# Antibody Fv designs against muconolactone Delta-isomerase

## The starting design

The starting design is an antibody Fv that sits on a mostly helical face of muconolactone Delta-isomerase from Actinomycetota. Every structure and binding outcome here comes from computation rather than experiment.

Target sequence: MDFLVEFAVTLPPGMRLPERRALLARERTRGLELREAGILDRIWRLPGRNANVGVWTVPDTEALHEAVTSLPLWPYAEVSVTALAPHPLERDPAVE

Starting design: VH: QVQLVQSGAEVKKPGASVKVSCKASGYLDTLLAMHWVRQAPGQGLEWMGRIVARFNVKKYAPRLQDRVTMTRDTSTSTVYMELSSLRSEDTAVYYCARFSYGEGAYWGQGTTVTVSS VL: DVVMTQSPLSLPVTLGQPASISCKSSQSVVDQEENTYLNWFQQRPGQSPRRLIYWASTRDSGVPDRFSGSGSGTDFTLKISRVEAEDVGVYYCMQTLQTPFTFGQGTRLEIK

Structure prediction before any mutation:
């Protein structure tokens, strides 16, 4: 199943720069691992916000939650999820 | 430290199938993919596909999609690659691999599959 | 499919001299966030491949600093500042931006 996931981050105001850098490095590493696994298909930065939107491909909502909460930034994130269905314009004609 | 241990060498006739196993000896993040890569004698590397063992989600190289099947057994930390309708050009070393960025890359020792009459 | 083209395919090098291997992709392997999905592997004779570089320029753990990666977009380079005897083998680039993941043809490095 495909899900459109908006991931909006608010870090604590007192977080020191070295700690923030390390956290963001771990986040980037995990995000790229999820992408290589095909769980995170595409991702876009939302201009003007500390947020992104991505297409996540997992079997169900429980799998989605497990994958999203594996991100180091999850404790600081507000997440919104929209389930997506295949659209006839994007489907392989051989699938009926 | 994780080791990926593969099943032993196999000799097969054309038209048969082969199933290669890859077992992790140690902790392995099953949310991430296990990849299969093969190398014909004296030739380069070819990506065959991947499986995410936790979710049983697979993606196969289009060239092999009709003949390759990847499965898992989460209770034994093992993934499998099965290739059917074998041809002589399928003679190769078959590797399982994990391409993690945080913990390094891990490759199995390779499994030699020989397809001959 | 993204085609990865390496040059040269054969690279004889004198011990202690630098070596340079080119990898070109048929389309960009960089996403909108400037992440570069380019890896370099070394395969010594009779061994499984070993990753040297990921994200175009980040050395993997335990890889000597004489190995460096550079490039962006479609053009990438692996450099060895001083070739040692243990560097003999075949070097592959690989893109992981989109499936099927694809390798270059390999560059065989030999000591002359």
């Amino acid at each position: 199943m495909d899900f459109l996931v908006e991931f909006a981050v608010t870090l604590p105001p007192g977080m020191r720069l070295p700690e923030r850098r390390a956290l963001l490095a771990r986040e980037r590493t995990r995000g790229l691992e999820l992408r290589e696994a095909g769980i995170l298909d595409r991702i876009w930065r939302l201009p003007g916000r500390n947020a992104n939107v991505g297409v996540w491909t997992v079997p169900d909502t429980e799998a989605l939650h497990e994958a999203v909460t594996s991100l180091p930034l999850w404790p600081y994130a507000e997440v919104s999820v929209t389930a997506l269905a295949p659209h006839p314009l994007e489907r392989d004609p051989a699938v009926e | 430290q994780v080791q990926l241990v593969q099943s032993g060498a196999e000799v097969k006739k054309p038209g048969a199938s082969v199933k290669v196993s890859c077992k992790a000896s140690g902790y392995l993040d099953t949310l991430l993919a296990m990849h299969w890569v093969r190398q014909a004698p004296g030739q380069g590397l070819e990506w065959m596909g991947r499986i995410v063992a936790r979710f049983n989600v697979k993606k196969y190289a289009p060239r092999l999609q009709d003949r390759v099947t990847m499965t898992r057994d989460t209770s034994t930390s093992t993934v499998y690659m099965e290739l059917s309708s074998l041809r002589s050009e399928d003679t190769a070393v078959y590797y399982c691999a994990r391409f993690s960025y945080g913990e390094g890359a891990y490759w199995g020792q390779g499994t030699t599959v020989t397809v001959s009459s | 499919d993204v085609v990865m083209t390496q040059s040269p395919l054969s690279l004889p090098v004198t011990l202690g001299q630098p070596a340079s291997i080119s990898c070109k992709s048929s389309q960009s392997v960089v996403d909108q966030e400037e992440n570069t999905y380019l890896n370099w592997f070394q395969q010594r004779p009779g061994q499984s491949p070993r990753r040297l570089i990921y994200w175009a320029s980040t050395r993997d753990s335990g890889v000597p600093d004489r190995f460096s990666g550079s490039g962006s977009g479609t053009d990438f380079t692996l450099k060895i500042s001083r070739v040692e005897a243990e560097d003999v083998g075949v070097y592959y680039c690989m893109q992981t931006l989109q499936t099927p993941f694809t390798f270059g043809q390999g560059t065989r490095l030999e000591i002359k």

Residues are numbered sequentially along each chain, not by an antibody scheme. The target helix from R28 to A37 runs through the middle of the site. VH Y101 meets target L32, E33 and E36, while VL CDR-L1 reaches target R28, L32 and R35. To one side, VH CDR-H2 covers a nonpolar patch around target I39 and P59 and forms a salt bridge with target E66.

## The central helix and its flanks

The first design pairs VH F55->G with VL Y37->E. The phenylalanine lies against target I39, V58, P59 and A63, and the tyrosine rests on target L32 and R35, hydrogen bonding to the latter. The predicted change in binding is a large decrease. No reliable pose emerges, so new contacts cannot be read. Losing two aromatic surfaces is a plausible cause, but their shares are unknown.

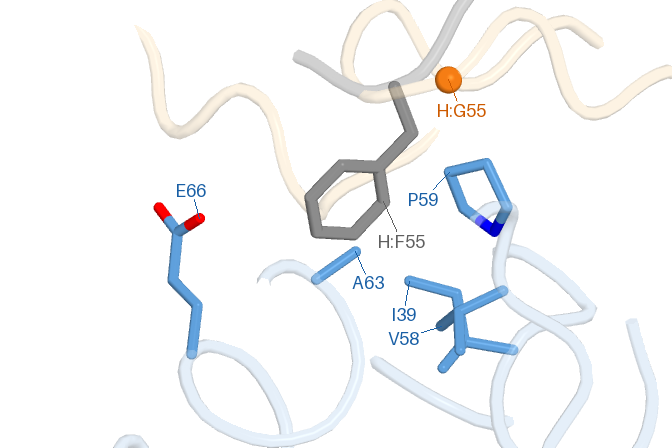
VH F55->G beside target I39, V58, P59, A63 and E66, with the old side chain gray, the new one orange and target residues blue. Here and below, any dashes link polar atoms that lie close in one sampled model; the text follows the consensus of the predictions, so the two can differ.

Next come VH F99->Y and VL Q32->E. The phenylalanine leans on target E36, and the glutamine only grazes target R42, I43 and W44. This variant is predicted to bind about as well as the start, which remains the running best. The new glutamate forms salt bridges with target R35 and R42, but VL Y37 loses its hydrogen bond to that R35, and the new tyrosine hardly reaches target E36. Gains and losses may cancel.

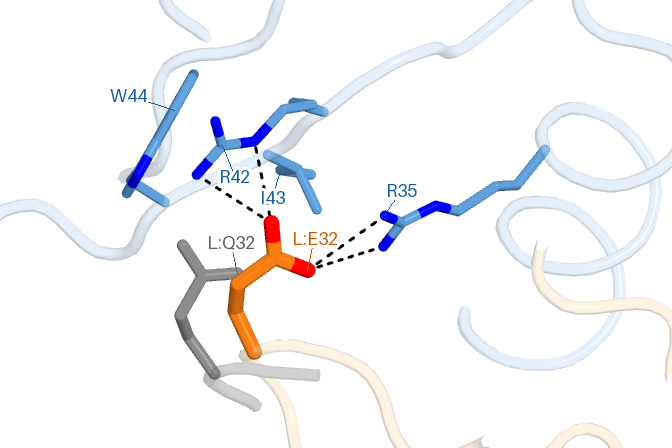
VL Q32->E with target R35, R42, I43 and W44.

VH L32->Y replaces a leucine that sits against target E33, while VL Y37->E again removes the ring over target L32 and R35. The computed binding outlook is strongly negative. The pose is too uncertain to interpret. Crowding by the larger VH side chain is possible, but neither swap is tested alone.

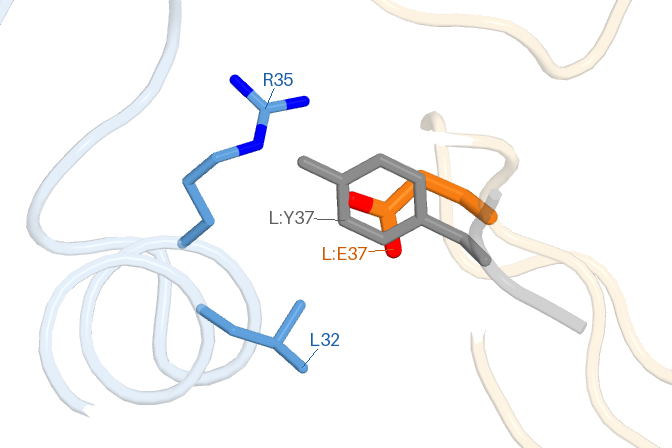
VL Y37->E with target L32 and R35.

Another design combines VH V57->M, at a valine touching target P59, with VL D31->Y, at an aspartate salt-bridged to target R35. Introduced into the running best, the pair produces a predicted gain in binding, and both swaps carry forward. The methionine spans target I39, T57 and P59. The tyrosine lies on target R35 and I43 and hydrogen bonds to the latter's backbone, and VH Y101 settles against target E36. Broader packing probably outweighs the lost salt bridge.

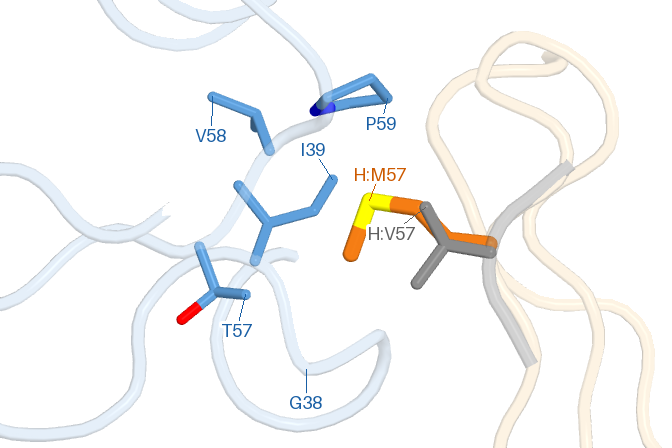
VH V57->M with target G38, I39, T57, V58 and P59.

VL E33->G removes a glutamate that touches target R45 in the start but has no stable partner in the running best. We'd expect binding on par with the running best's, and the swap is not kept. Glycine finds no partner either, which suggests this side chain contributes little.

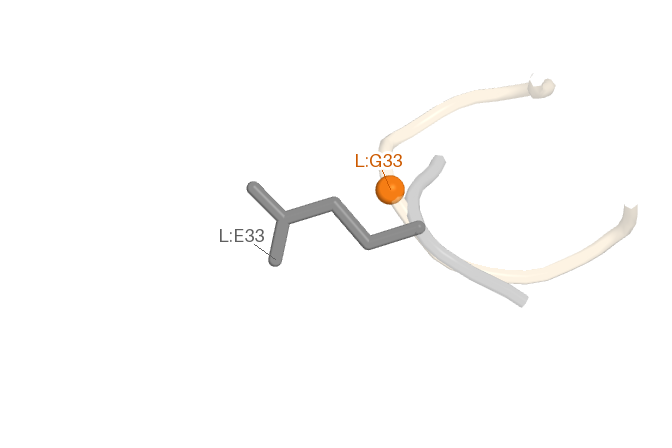
VL E33->G, with no target residue near enough to draw.

VH Y101->H is paired with VL Y37->E. The VH tyrosine contacts and hydrogen bonds to target E33 and E36, and the VL tyrosine touches target L32 and hydrogen bonds to target R35. The predicted change in binding is essentially none, so the running best stands. The histidine holds no lasting contact, the glutamate only brushes target L32, and VH F99 leaves target E36, though VL Q32 gains contact with target I43. These contacts do not explain why so much loss is tolerated.

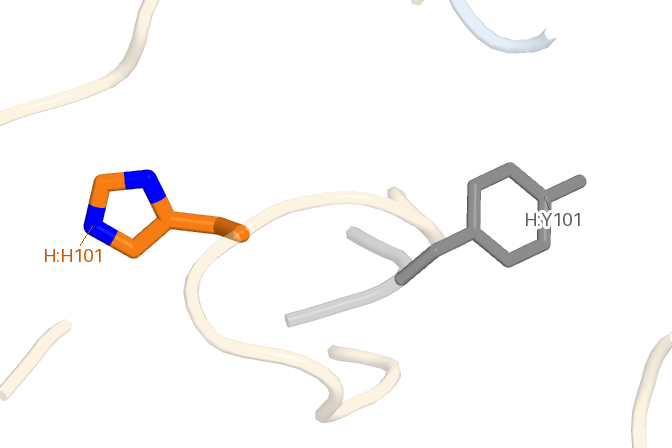
VH Y101->H, with the old binder laid onto the new pose and no target residue near enough to draw.

The next swaps are VH S100->D and VL Q32->L. In the running best, the serine skims target E33 and the glutamine hydrogen bonds to the backbone of target I43. This variant is predicted to bind better and becomes the running best. Each new side chain makes only glancing contact with the old partner. Elsewhere, VL Y37 gains a hydrogen bond to the backbone of target L32 and joins VL T96 against target E36, while VH H35 and A33 lose contact with target E36 and A37, respectively. The benefit may come from a shift in how the Fv sits.

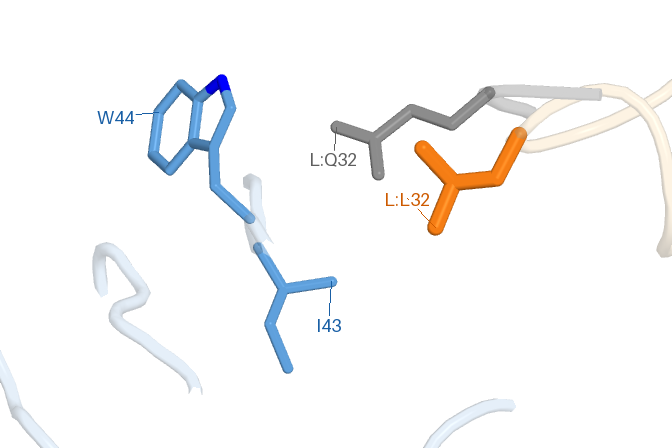
VL Q32->L with target I43 and W44.

## The VL loops around target R35 and E36

VL F101->Y adds a hydroxyl to a ring that rests on target E36. The modelled binding outlook is negative. The tyrosine keeps that contact and hydrogen bonds to the same residue's backbone, but VH Y101 and VL Y37 both stop packing there. The added bond apparently does not pay for disturbing its neighbours.

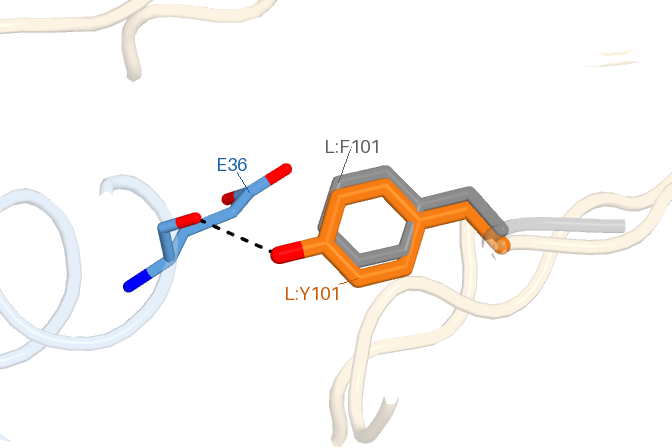
VL F101->Y with target E36.

VL Y31->M, at a tyrosine now lying across target L32 and R35, is combined with VL F101->Y, at the ring against target E36. In the running best, these swaps produce a large predicted loss in binding. Methionine reaches only target R35, the new tyrosine bonds to the backbone of target E36 without packing there, and VL Y37 loses its bond to target L32. Since the drop exceeds that for VL F101->Y alone, the methionine likely adds a cost.

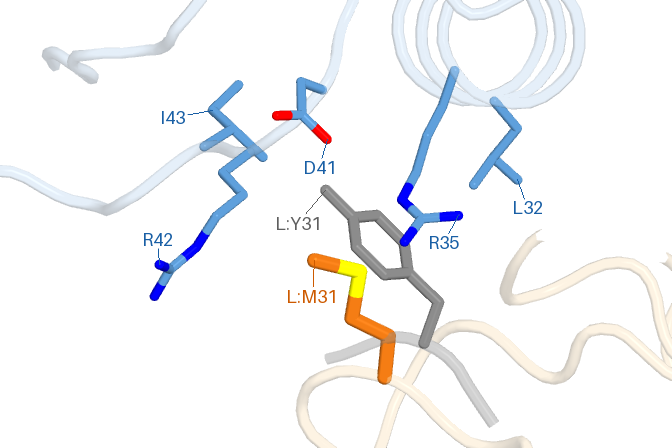
VL Y31->M with target L32, R35, D41, R42 and I43.

VL T96->A is also tried with VL F101->Y. Both old residues press against target E36, and the threonine hydrogen bonds to it. We'd expect weaker binding than the running best's. Alanine scarcely reaches target R35 and E36, the tyrosine behaves as it does alone, and VL Y37 again leaves target E36. The outcome resembles that of the single swap, so the threonine's own value is unclear.

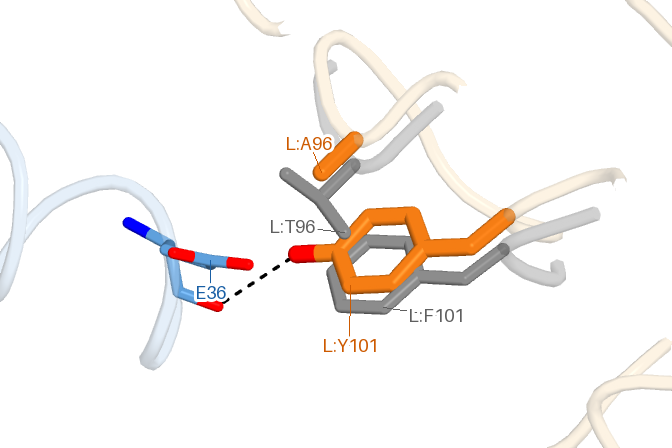
VL T96->A and VL F101->Y with target E36.

VH R54->K changes an arginine that both packs and forms a salt bridge with target E66, while VL Y31->D removes the ring over target L32 and R35. The predicted change in binding is a decrease. Lysine keeps its salt bridge and aspartate regains one with target R35, but both positions lose their packing. VL L97 also loses a backbone hydrogen bond to target R35. Charge pairing alone seems a poor substitute for surface contact here.

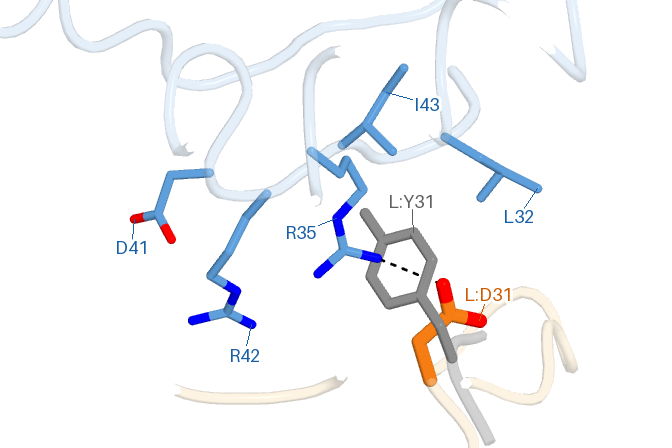
VL Y31->D with target L32, R35, D41, R42 and I43.

VH D29->E lengthens the acid paired with target R30, and VL Y31->L replaces the tyrosine on target L32 and R35. This variant is predicted to bind worse. The salt bridge survives, but leucine touches only target R35, and VH Y101 and VL Y37 lose some hold on the helix. That points toward the leucine, although the pair does not isolate it.

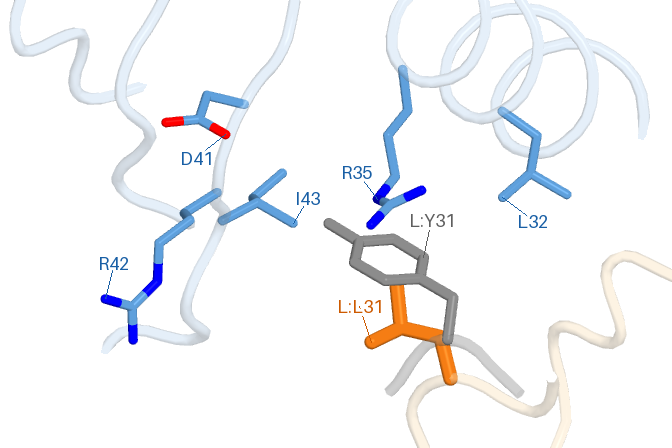
VL Y31->L with target L32, R35, D41, R42 and I43.

## The VH loops and CDR-L1, from target E66 to L32

VH R54->N comes with VH Y101->K. The arginine pairs with target E66, and the tyrosine covers target L32, E33 and E36, hydrogen bonding to both acids. The computed outlook for binding is negative. Asparagine offers target E66 just a hydrogen bond. Lysine touches target E33 and forms a salt bridge with target E36, but leaves target L32. VH D29 also ends up near the like charge of target E33. Lost packing and poorer charge matching may both contribute.

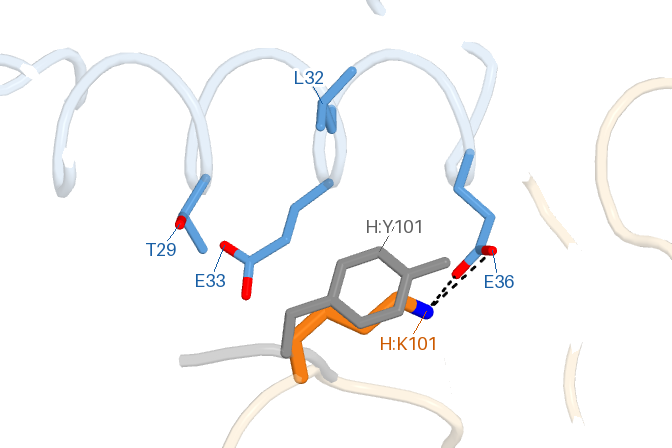
VH Y101->K with target T29, L32, E33 and E36.

VH L32->N alters the leucine against target E33, and VH F55->V alters the ring now spread over target I39, V58, P59, A63, E66 and A67. Added to the running best, they produce a predicted loss in binding. Asparagine gains hydrogen bonds to target R30 and E33, but valine reaches only target P59 and A63, and VH L31 leaves target E66. Reduced coverage of the nonpolar patch is the likelier cause, though the swaps are not separated.

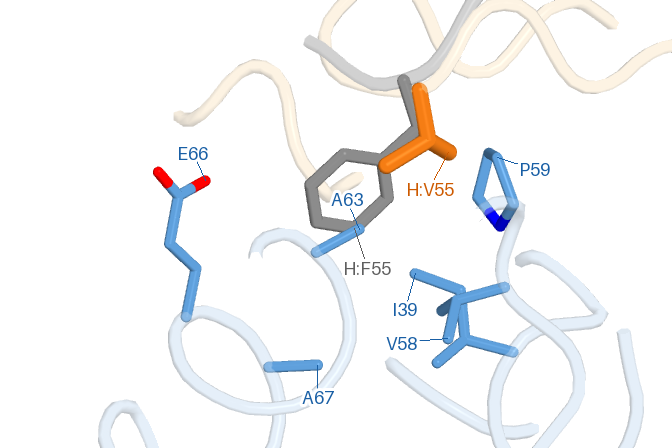
VH F55->V with target I39, V58, P59, A63, E66 and A67.

VL Y31->S is a single swap at the tyrosine over target L32 and R35. We'd expect it to bind more weakly than the running best. Serine makes no consistent contact, VL Y37 loses its bond to the backbone of target L32, and VL F101 leaves target E36. The ring probably both packs directly and steadies the neighbouring VL contacts.

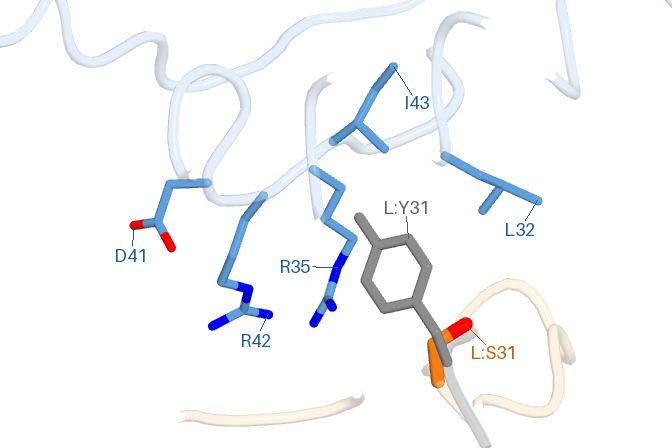
VL Y31->S with target L32, R35, D41, R42 and I43.

VH Y101->G removes the side chain on target L32, E33 and E36. With it, VL Y37->I replaces a tyrosine that touches target L32, R35 and E36 and bonds to that leucine's backbone. The computed change in binding is a decrease. Both new residues merely skim the helix, and VH D100 lies close to target E36, another acid. Thinner packing and repulsion could each play a part.

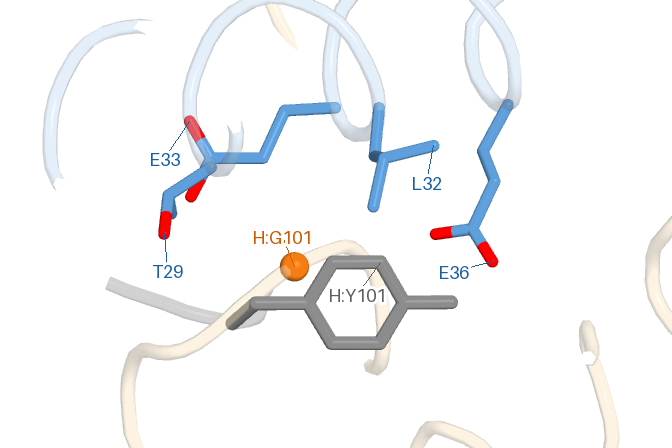
VH Y101->G with target T29, L32, E33 and E36.

VL Y37->L changes only that tyrosine on target L32, R35 and E36. This variant is predicted to bind better and is kept. Leucine makes just light contact with target L32 and R35, and VH Y101 stops packing against target E36. However, VH L32 now meets target L34, VH A33 meets target A37, and VH M57 meets target T57. A smaller residue may let VH settle closer, although two of those contacts also appear in designs with weaker predicted binding.

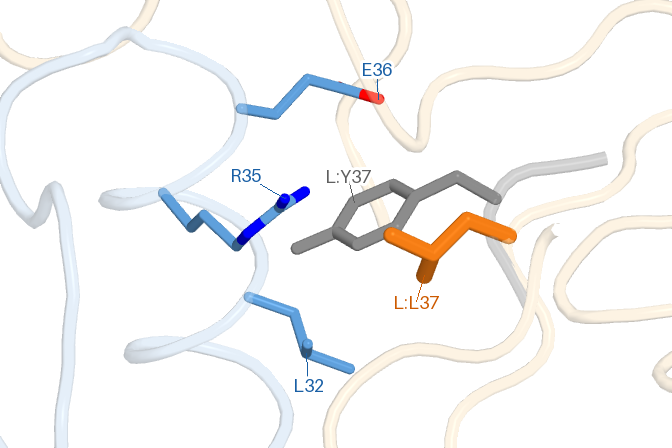
VL Y37->L with target L32, R35 and E36.

## The whole interface

The best design overall carries VH V57->M and S100->D with VL D31->Y, Q32->L and Y37->L. It is predicted to bind far better than the start, and its interface is modelled with confidence.

Final design: VH: QVQLVQSGAEVKKPGASVKVSCKASGYLDTLLAMHWVRQAPGQGLEWMGRIVARFNMKKYAPRLQDRVTMTRDTSTSTVYMELSSLRSEDTAVYYCARFDYGEGAYWGQGTTVTVSS VL: DVVMTQSPLSLPVTLGQPASISCKSSQSVVYLEENTLLNWFQQRPGQSPRRLIYWASTRDSGVPDRFSGSGSGTDFTLKISRVEAEDVGVYYCMQTLQTPFTFGQGTRLEIK

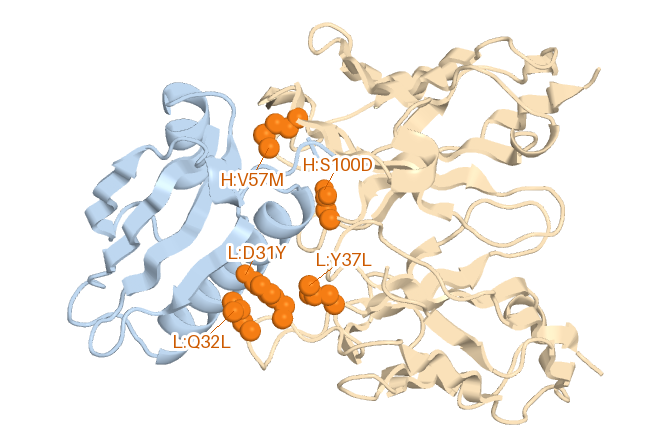
The final complex, with the target pale blue, the binder pale orange and side chains that differ from the start as orange spheres.

The predictions favor broad packing on both sides of the central helix. One side takes tyrosine at VL 31, over target L32 and R35. Serine there lowers predicted binding, as do paired swaps that include aspartate, leucine or methionine. The other side, around target I39 and P59, appears to suit an aromatic ring at VH 55 and a long nonpolar chain at VH 57, though both are tested only in pairs.

The favored design also keeps an acid at VH 29 for target R30, arginine at VH 54 for target E66, and hydrogen bonds from VH Y101 and VL T96 to target E36. Histidine at VH 101 is tolerated in one pairing. Single swaps favor phenylalanine over tyrosine at VL 101 and leucine over tyrosine at VL 37, while VL 33 seems to matter little.

The predictions argue against shrinking the rings at VL 31 and VH 55, trading packing for a lone salt bridge, or adding a hydrogen bond that displaces neighbours around target E36.